# Reading a minibinder's interface with a Pseudomonas DUF3077 protein

The starting design is a 91-residue minibinder that lays two helices against the helices of its target, a DUF3077 domain-containing protein from Pseudomonas.

Target sequence (possibly one domain of the protein): MTTPSWNSLLPGHQSMKTMSADELGAVEQASGDYLAVLANGISGIGHMLACTASNSETGISSSAVTDIGWMLESLGVLISNLSDTRNSADFLLTEVKVGE

Starting binder: DDDDDDDDDDDFKKELKRFLKKFKARLEKEYKQDKILKKAINKLKKEKDDDDENGEEIEKIERPLERQLRNTQEVIAIFEAIINILLIFLN

A model of the two together, with the target as the first chain:
Amino acid sequence: MTTPSWNSLLPGHQSMKTMSADELGAVEQASGDYLAVLANGISGIGHMLACTASNSETGISSSAVTDIGWMLESLGVLISNLSDTRNSADFLLTEVKVGE
Amino acid sequence: DDDDDDDDDDDFKKELKRFLKKFKARLEKEYKQDKILKKAINKLKKEKDDDDENGEEIEKIERPLERQLRNTQEVIAIFEAIINILLIFLN
Repeated sequence: MTTPSWNSLLPGHQSMKTMSADELGAVEQASGDYLAVLANGISGIGHMLACTASNSETGISSSAVTDIGWMLESLGVLISNLSDTRNSADFLLTEVKVGE
Repeated sequence: DDDDDDDDDDDFKKELKRFLKKFKARLEKEYKQDKILKKAINKLKKEKDDDDENGEEIEKIERPLERQLRNTQEVIAIFEAIINILLIFLN
């Protein structure tokens, strides 16, 4: 199975080492904001799917559920990478402020 | 592990079980990180209590670990929610 490569789309640790404190703060904030959006969206989707599964006599095919499963797998990789990015930015931000 | 006498329903549930297994592995990794961070933070708190002269420096190391612990716990909650979604269709 091939997972999407979110690492190539997000700033890496080496790239973040060249960033200013303001840039690192922006990366930390954005990563946290995206994680919050994903958390709320997944919660909302879960609620809707639970309601549909409880009352659905038709309308959700096995292929639609499988497609959602693949989406969730890709989002799982993204969530892990966003968390790593936020933690790296926060760590580097702490080092910059201490070195000042 | 897999019994393929059934039709598309069996293949469908196998795929969901595969997703579930992957998210349980992700969640287990986060639980391990949570435990490691808690141990490190507790060790630093003991060192801070035992060393009045270096307390401020120990706090500077401790704060980022506490933020990382909070962040780890947020990710745990997301992966638990995803697992609950997958279980809706396996039960």

On the binder's first helix, F12, L16, F19 and F23 cover the target from S62 to G76. On the second, V75, I78, F79, I82, I85, I88 and F89 meet a largely nonpolar surface that includes target A39, I42, L49, L72 and I79. Nearby, binder R67, N71 and E74 make polar contacts with target R86, N87 and D90.

All structures and binding effects here are computed, not measured. Each variant is compared with the parent sequence, meaning the best design so far.

## 1. Positions 12 and 23

Mutating F to W at position 12 and F to L at position 23 is predicted to weaken binding. The larger W12 leaves target S62 and V65 for T66 and W70, while L23 loses the old ring's hold on target L72, E73 and G76. The binder shifts, pulling its L16 off target V65 and its F19 off G69 and W70. Either mutation could have unseated the first helix.

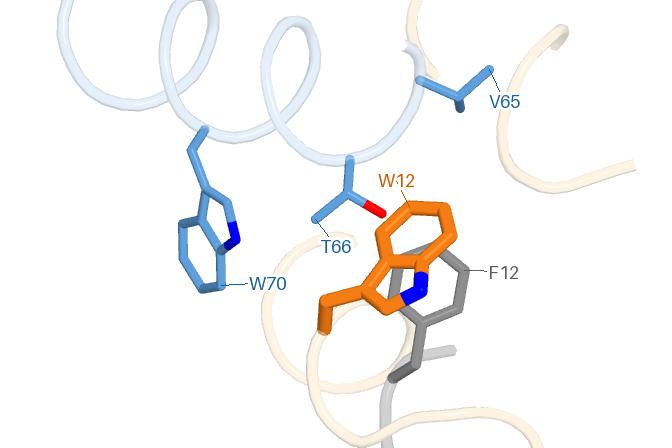
F to W at position 12 near target V65, T66 and W70, with the old binder laid onto the new pose, the old side chain gray, the new one orange and target residues blue. Here and below, any dashes link polar atoms that lie close in one sampled model; the text follows the consensus of the predictions, so the two can differ.

## 2. Positions 67 and 85

With R to E at position 67 and I to F at position 85, predicted binding weakens. Binder R67 forms a salt bridge with target D90, whereas E67 puts a negative charge beside that aspartate. F85 reaches beyond target G46 to I42, L49 and L72. Repulsion plausibly outweighs the added packing, though the ring may also be too bulky.

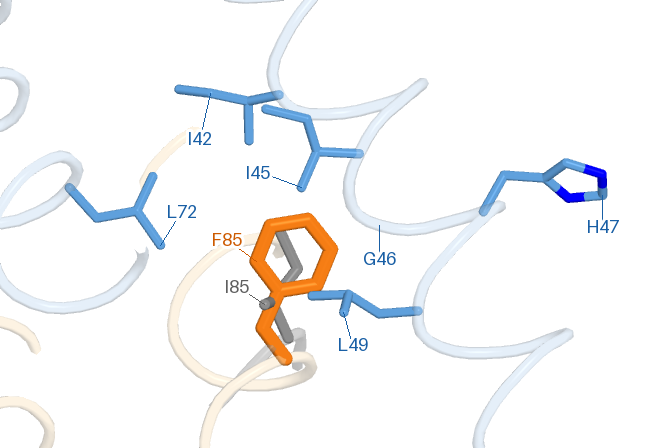
I to F at position 85, with target I42, I45, G46, H47, L49 and L72.

## 3. Positions 71 and 75

N to A at position 71 plus V to F at position 75 is predicted to weaken binding sharply, leaving no reliable placement for the binder. Alanine cannot make the hydrogen bonds that binder N71 forms with target R86 and N87. Phenylalanine may also crowd the spot where binder V75 meets target I79.

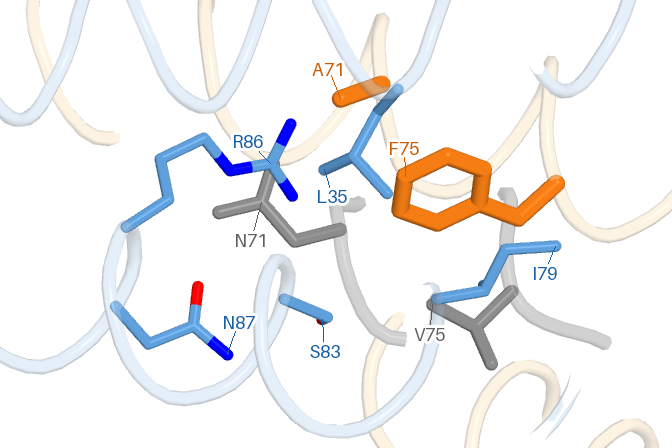
V to F at position 75 and N to A at position 71, with target L35, I79, S83, R86 and N87.

## 4. Positions 71 and 88

Predicted binding holds roughly level with N to H at position 71 and I to L at position 88. H71 still rests on target R86 and hydrogen bonds to N87, although the bond to R86 is gone. L88 keeps target A50 and adds L49. Both seem to preserve enough of the original chemistry, but the parent stays.

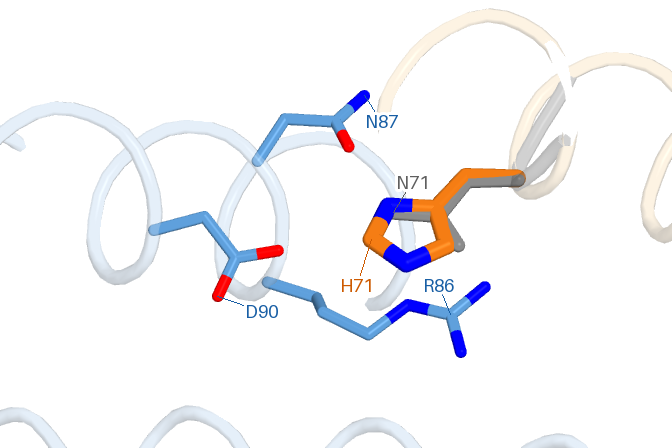
N to H at position 71, with target R86, N87 and D90.

## 5. Positions 71 and 74

Combining N to L at position 71 with E to D at position 74 is predicted to weaken binding severely, and the binder's position becomes uncertain. Leucine has no polar group for target R86 or N87. Aspartate keeps the charge of binder E74, but may be too short for its salt bridge with target R86.

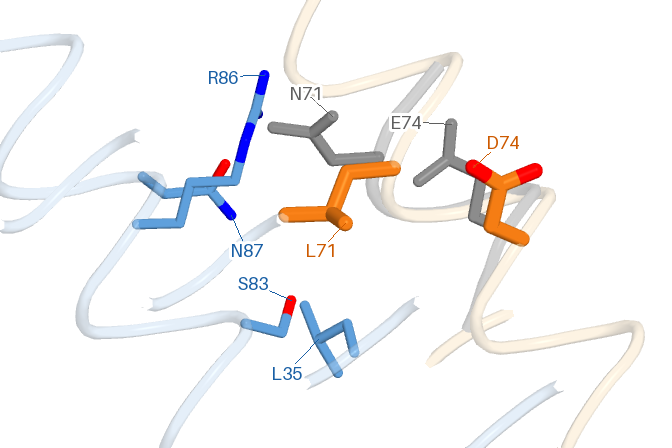
N to L at position 71 and E to D at position 74, with target L35, S83, R86 and N87.

## 6. Positions 71 and 88

This variant carries N to K at position 71 and I to T at position 88, and is predicted to weaken binding. K71 forms salt bridges with target E28 and D90, but gives up asparagine's hydrogen bonds and brings a positive charge close to target R86. The smaller, more polar T88 lets go of target A50, and binder R67 stops packing against D90. The new bridges apparently cannot cover these costs.

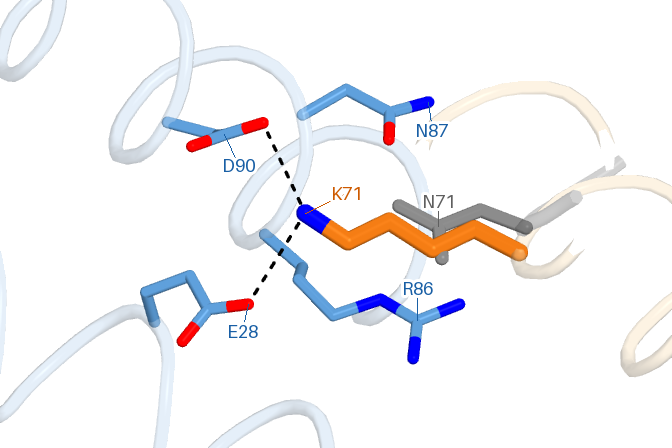
N to K at position 71, with target E28, R86, N87 and D90.

## 7. Positions 30 and 62

E to F at position 30, together with E to K at position 62, is predicted to strengthen binding. Neither glutamate has a steady contact with the target. F30 now lies against target S83, while K62 remains unengaged and binder R67 loses its packing on target D90. The ring may help by covering more surface, or removing negative charge may suit this acidic target. Both mutations enter the parent sequence.

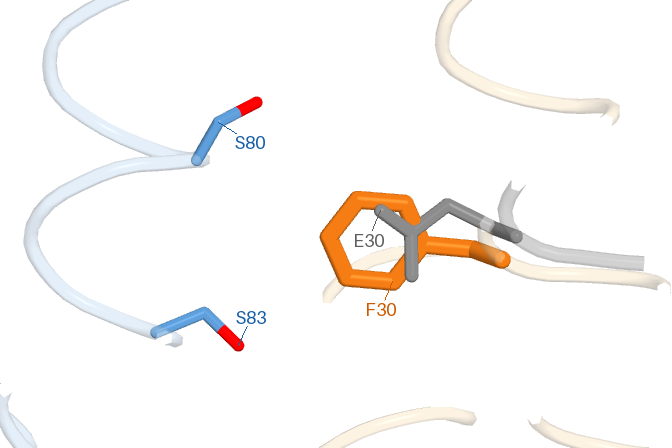
E to F at position 30, with target S80 and S83.

## 8. Positions 19 and 67

Introducing F to Y at position 19 and R to Y at position 67 is predicted to weaken binding. Y19 touches target G69, W70 and E73, just as phenylalanine does. Y67 packs against target E28, R86 and D90 and hydrogen bonds to E28 and R86, but cannot form the D90 salt bridge. Binder F30 also leaves target S83. The lost charge pair is a plausible cause, though the added hydroxyl at 19 could contribute.

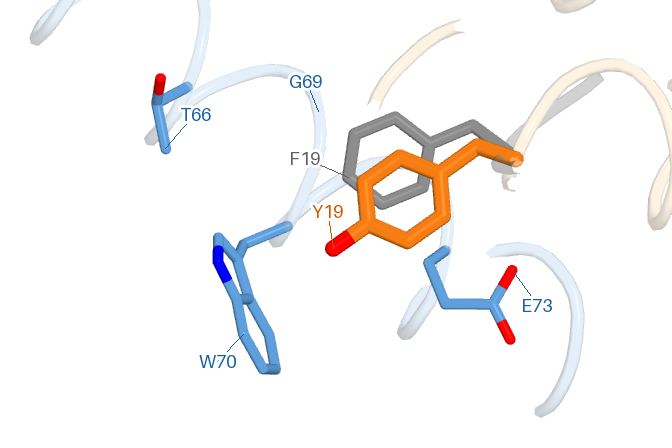
F to Y at position 19, with target T66, G69, W70 and E73.

## 9. Positions 75 and 81

A large drop in predicted binding follows V to F at position 75 and A to Y at position 81. F75 extends past target I79 to L35, L38 and A39. Where binder A81 only grazes target I42, Y81 presses on G46 and H47. The binder moves, breaking the salt bridge from its K22 to target E73 and lifting its F23 off G76. The added bulk probably pries it from its seat.

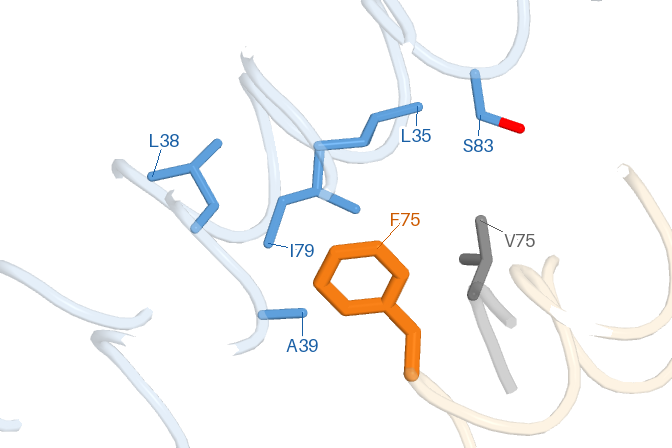
V to F at position 75, with target L35, L38, A39, I79 and S83.

## 10. Positions 71 and 79

Changing N to E at position 71 and F to K at position 79 is predicted to weaken binding greatly, with no dependable model of the complex. Binder F79 normally covers target G76 and I79, a nonpolar patch where lysine's charge would probably be costly to bury. E71 might attract target R86, but lacks asparagine's ability to donate a side-chain hydrogen bond.

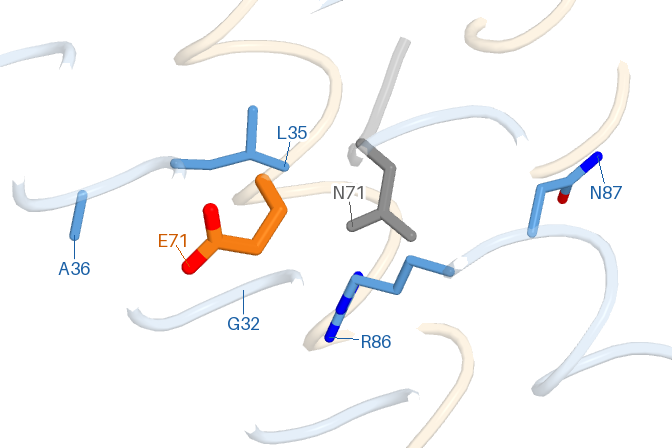
N to E at position 71, with target G32, L35, A36, R86 and N87.

## 11. Positions 79 and 82

F to T at position 79 and I to F at position 82 are predicted to weaken binding drastically, and no convincing arrangement emerges. Threonine may leave a gap over target G76 and I79, while phenylalanine may overfill the space binder I82 occupies against target I42 and L72. Moving a ring along the helix does not seem to preserve the fit.

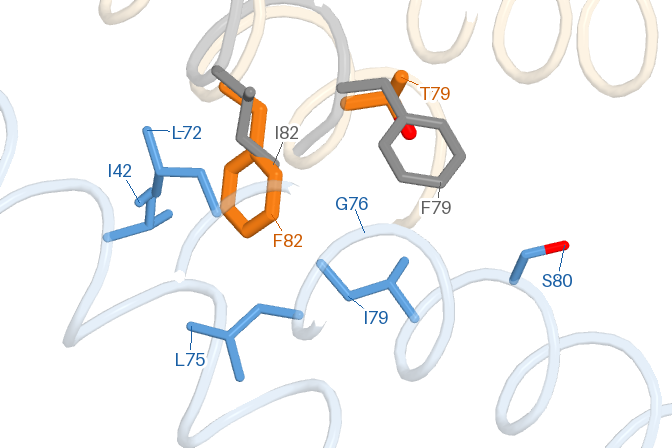
I to F at position 82 and F to T at position 79, with target I42, L72, L75, G76, I79 and S80.

## 12. Positions 15 and 22

Mutating E to D at position 15 and K to F at position 22 leaves predicted binding about the same. D15 settles against target T66, which glutamate only brushes. F22 gives up lysine's salt bridge with target E73 but packs on E73 and V77, and binder R26 gains a hydrogen bond to target S80. Gains and losses appear to balance, and the parent is kept.

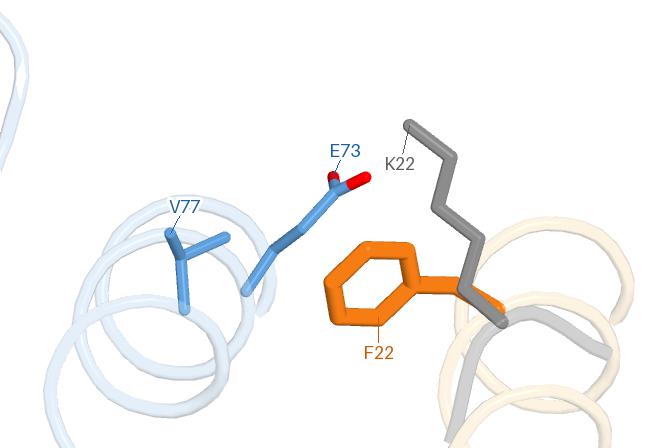
K to F at position 22, with target E73 and V77.

## 13. Positions 15 and 88

There is little predicted change from E to S at position 15 and I to M at position 88. S15 makes no lasting contact, but glutamate has little to lose there. M88 touches target L49 as well as A50, much as leucine does, suggesting that this site accepts several sizeable hydrophobic shapes. Neither mutation is carried forward.

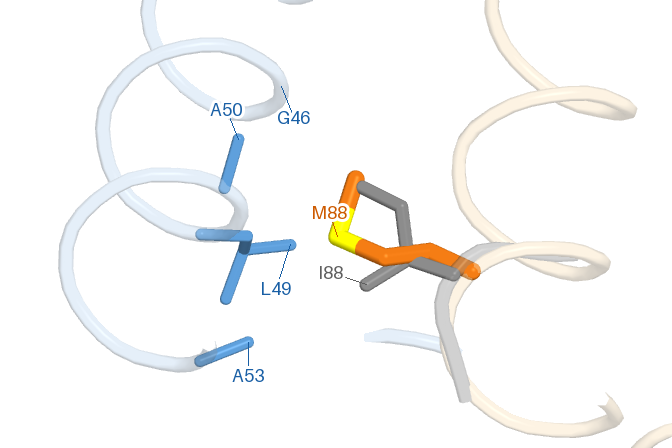
I to M at position 88, with target G46, L49, A50 and A53.

## 14. Positions 15 and 33

E to Y at position 15 with Q to R at position 33 is predicted to be roughly neutral for binding. Y15 lies on target T66 and W70, and R33 replaces a glancing touch on target N87 with a salt bridge to D84. Binder F30 loses target S83. The contacts do not clearly explain why the additions bring no gain, and the parent stands.

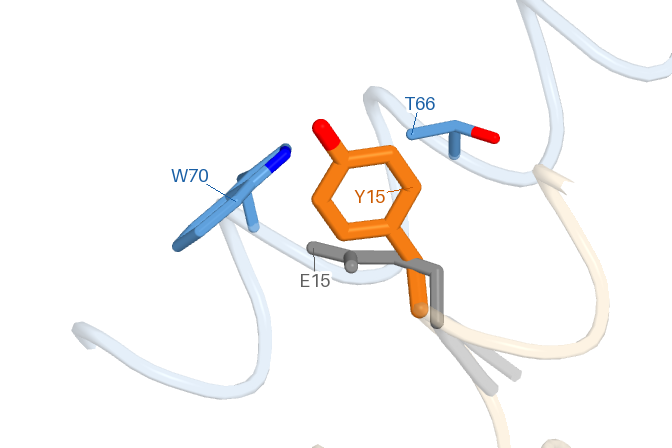
E to Y at position 15, with target T66 and W70.

## 15. Positions 67 and 74

Pairing R to Y at position 67 with E to R at position 74 is predicted to weaken binding substantially. Y67 again trades the target D90 salt bridge for hydrogen bonds to E28 and R86. R74 turns an attraction to target R86 into a repulsion, and binder N71 loses R86 too. The drop exceeds that of variant 8, which shares Y67, so the charge reversal probably adds to the damage.

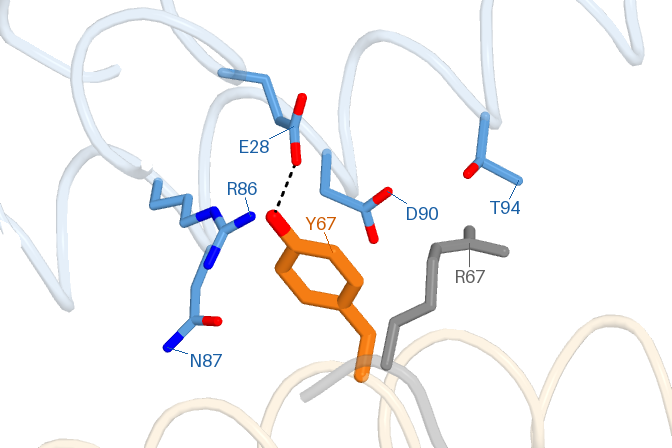
R to Y at position 67, with target E28, R86, N87, D90 and T94.

## 16. Positions 12 and 68

The variant with F to N at position 12 and Q to R at position 68 is predicted to strengthen binding. N12 exchanges packing on target S62 and V65 for a hydrogen bond to T66. R68 rests against target N87, which the parent's glutamine only skims. Binder I85 gains target L72, and binder F89 trades target A53 for I68. A small polar residue may suit the edge near T66, but either mutation could be responsible. Both join the parent sequence.

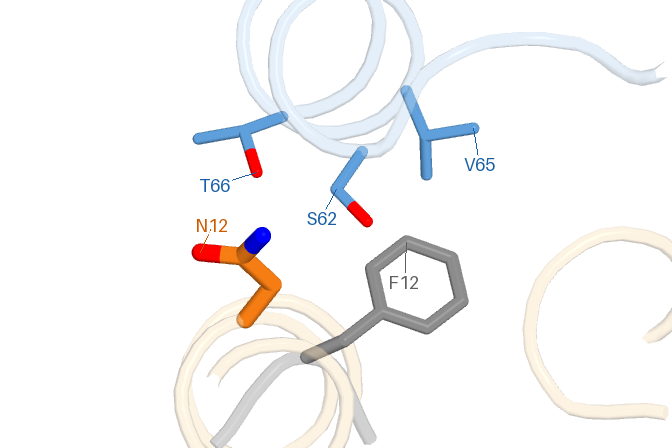
F to N at position 12, with target S62, V65 and T66.

## 17. Positions 8 and 48

Predicted binding is essentially unchanged by D to P at position 8 and K to I at position 48. Neither binder position holds a steady target contact before or after, which probably explains the indifference. The parent is retained.

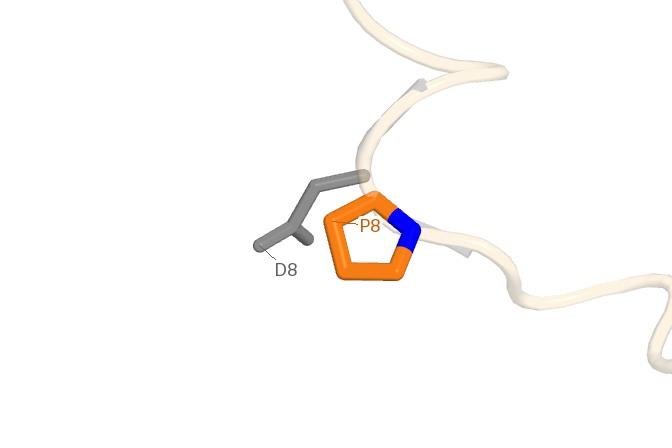
D to P at position 8, with no target residue close enough to draw.

## 18. Positions 12 and 19

N to H at position 12 and F to M at position 19 are predicted to weaken binding. H12 keeps the hydrogen bond to target T66 and adds packing on S62 and T66. M19 holds target G69 and W70 but loses E73, and binder R26 slips off target G76. Losing the broad ring at 19 is the likelier cause, although histidine is not tested alone.

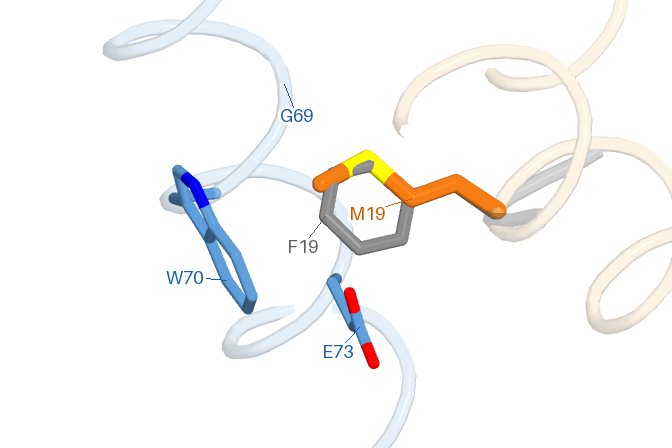
F to M at position 19, with target G69, W70 and E73.

## What this target wants

The best design is variant 16, which carries F to N at position 12, E to F at position 30, E to K at position 62 and Q to R at position 68. Its modelled interface is confident, and it is predicted to bind far better than the start.

Final binder: DDDDDDDDDDDNKKELKRFLKKFKARLEKFYKQDKILKKAINKLKKEKDDDDENGEEIEKIKRPLERRLRNTQEVIAIFEAIINILLIFLN

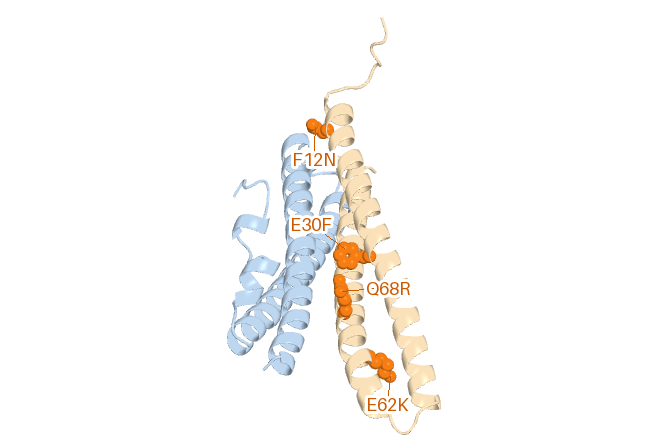
The whole final complex, with the target pale blue, the binder pale orange and side chains that differ from the start as orange spheres.

Because the mutations come in pairs, preferences at single positions are inferences. The predictions favor keeping the binder's hydrophobic core: F19 and F23 over target G69 to G76, V75, I78 and F79 around target I79, and I82, I85 and F89 along target I42, L49 and L72. Binder position 88 accepts isoleucine, leucine or methionine beside target A50.

At the polar end, they favor a positive R67 facing target D90, a negative E74 facing target R86, and a neutral hydrogen-bonding residue at binder position 71, either asparagine or histidine. Around the edges, the favored pairs are binder N12 with R68, which meet target T66 and N87, and binder F30 with K62, although neither holds a steady contact in the final model.

The predictions argue against added bulk at binder positions 75, 81 and 82, polar residues at 79, replacing the phenylalanines at 19 and 23, and like charges beside target R86 or D90. Extra contacts do not seem to pay when they disturb how the two helices sit.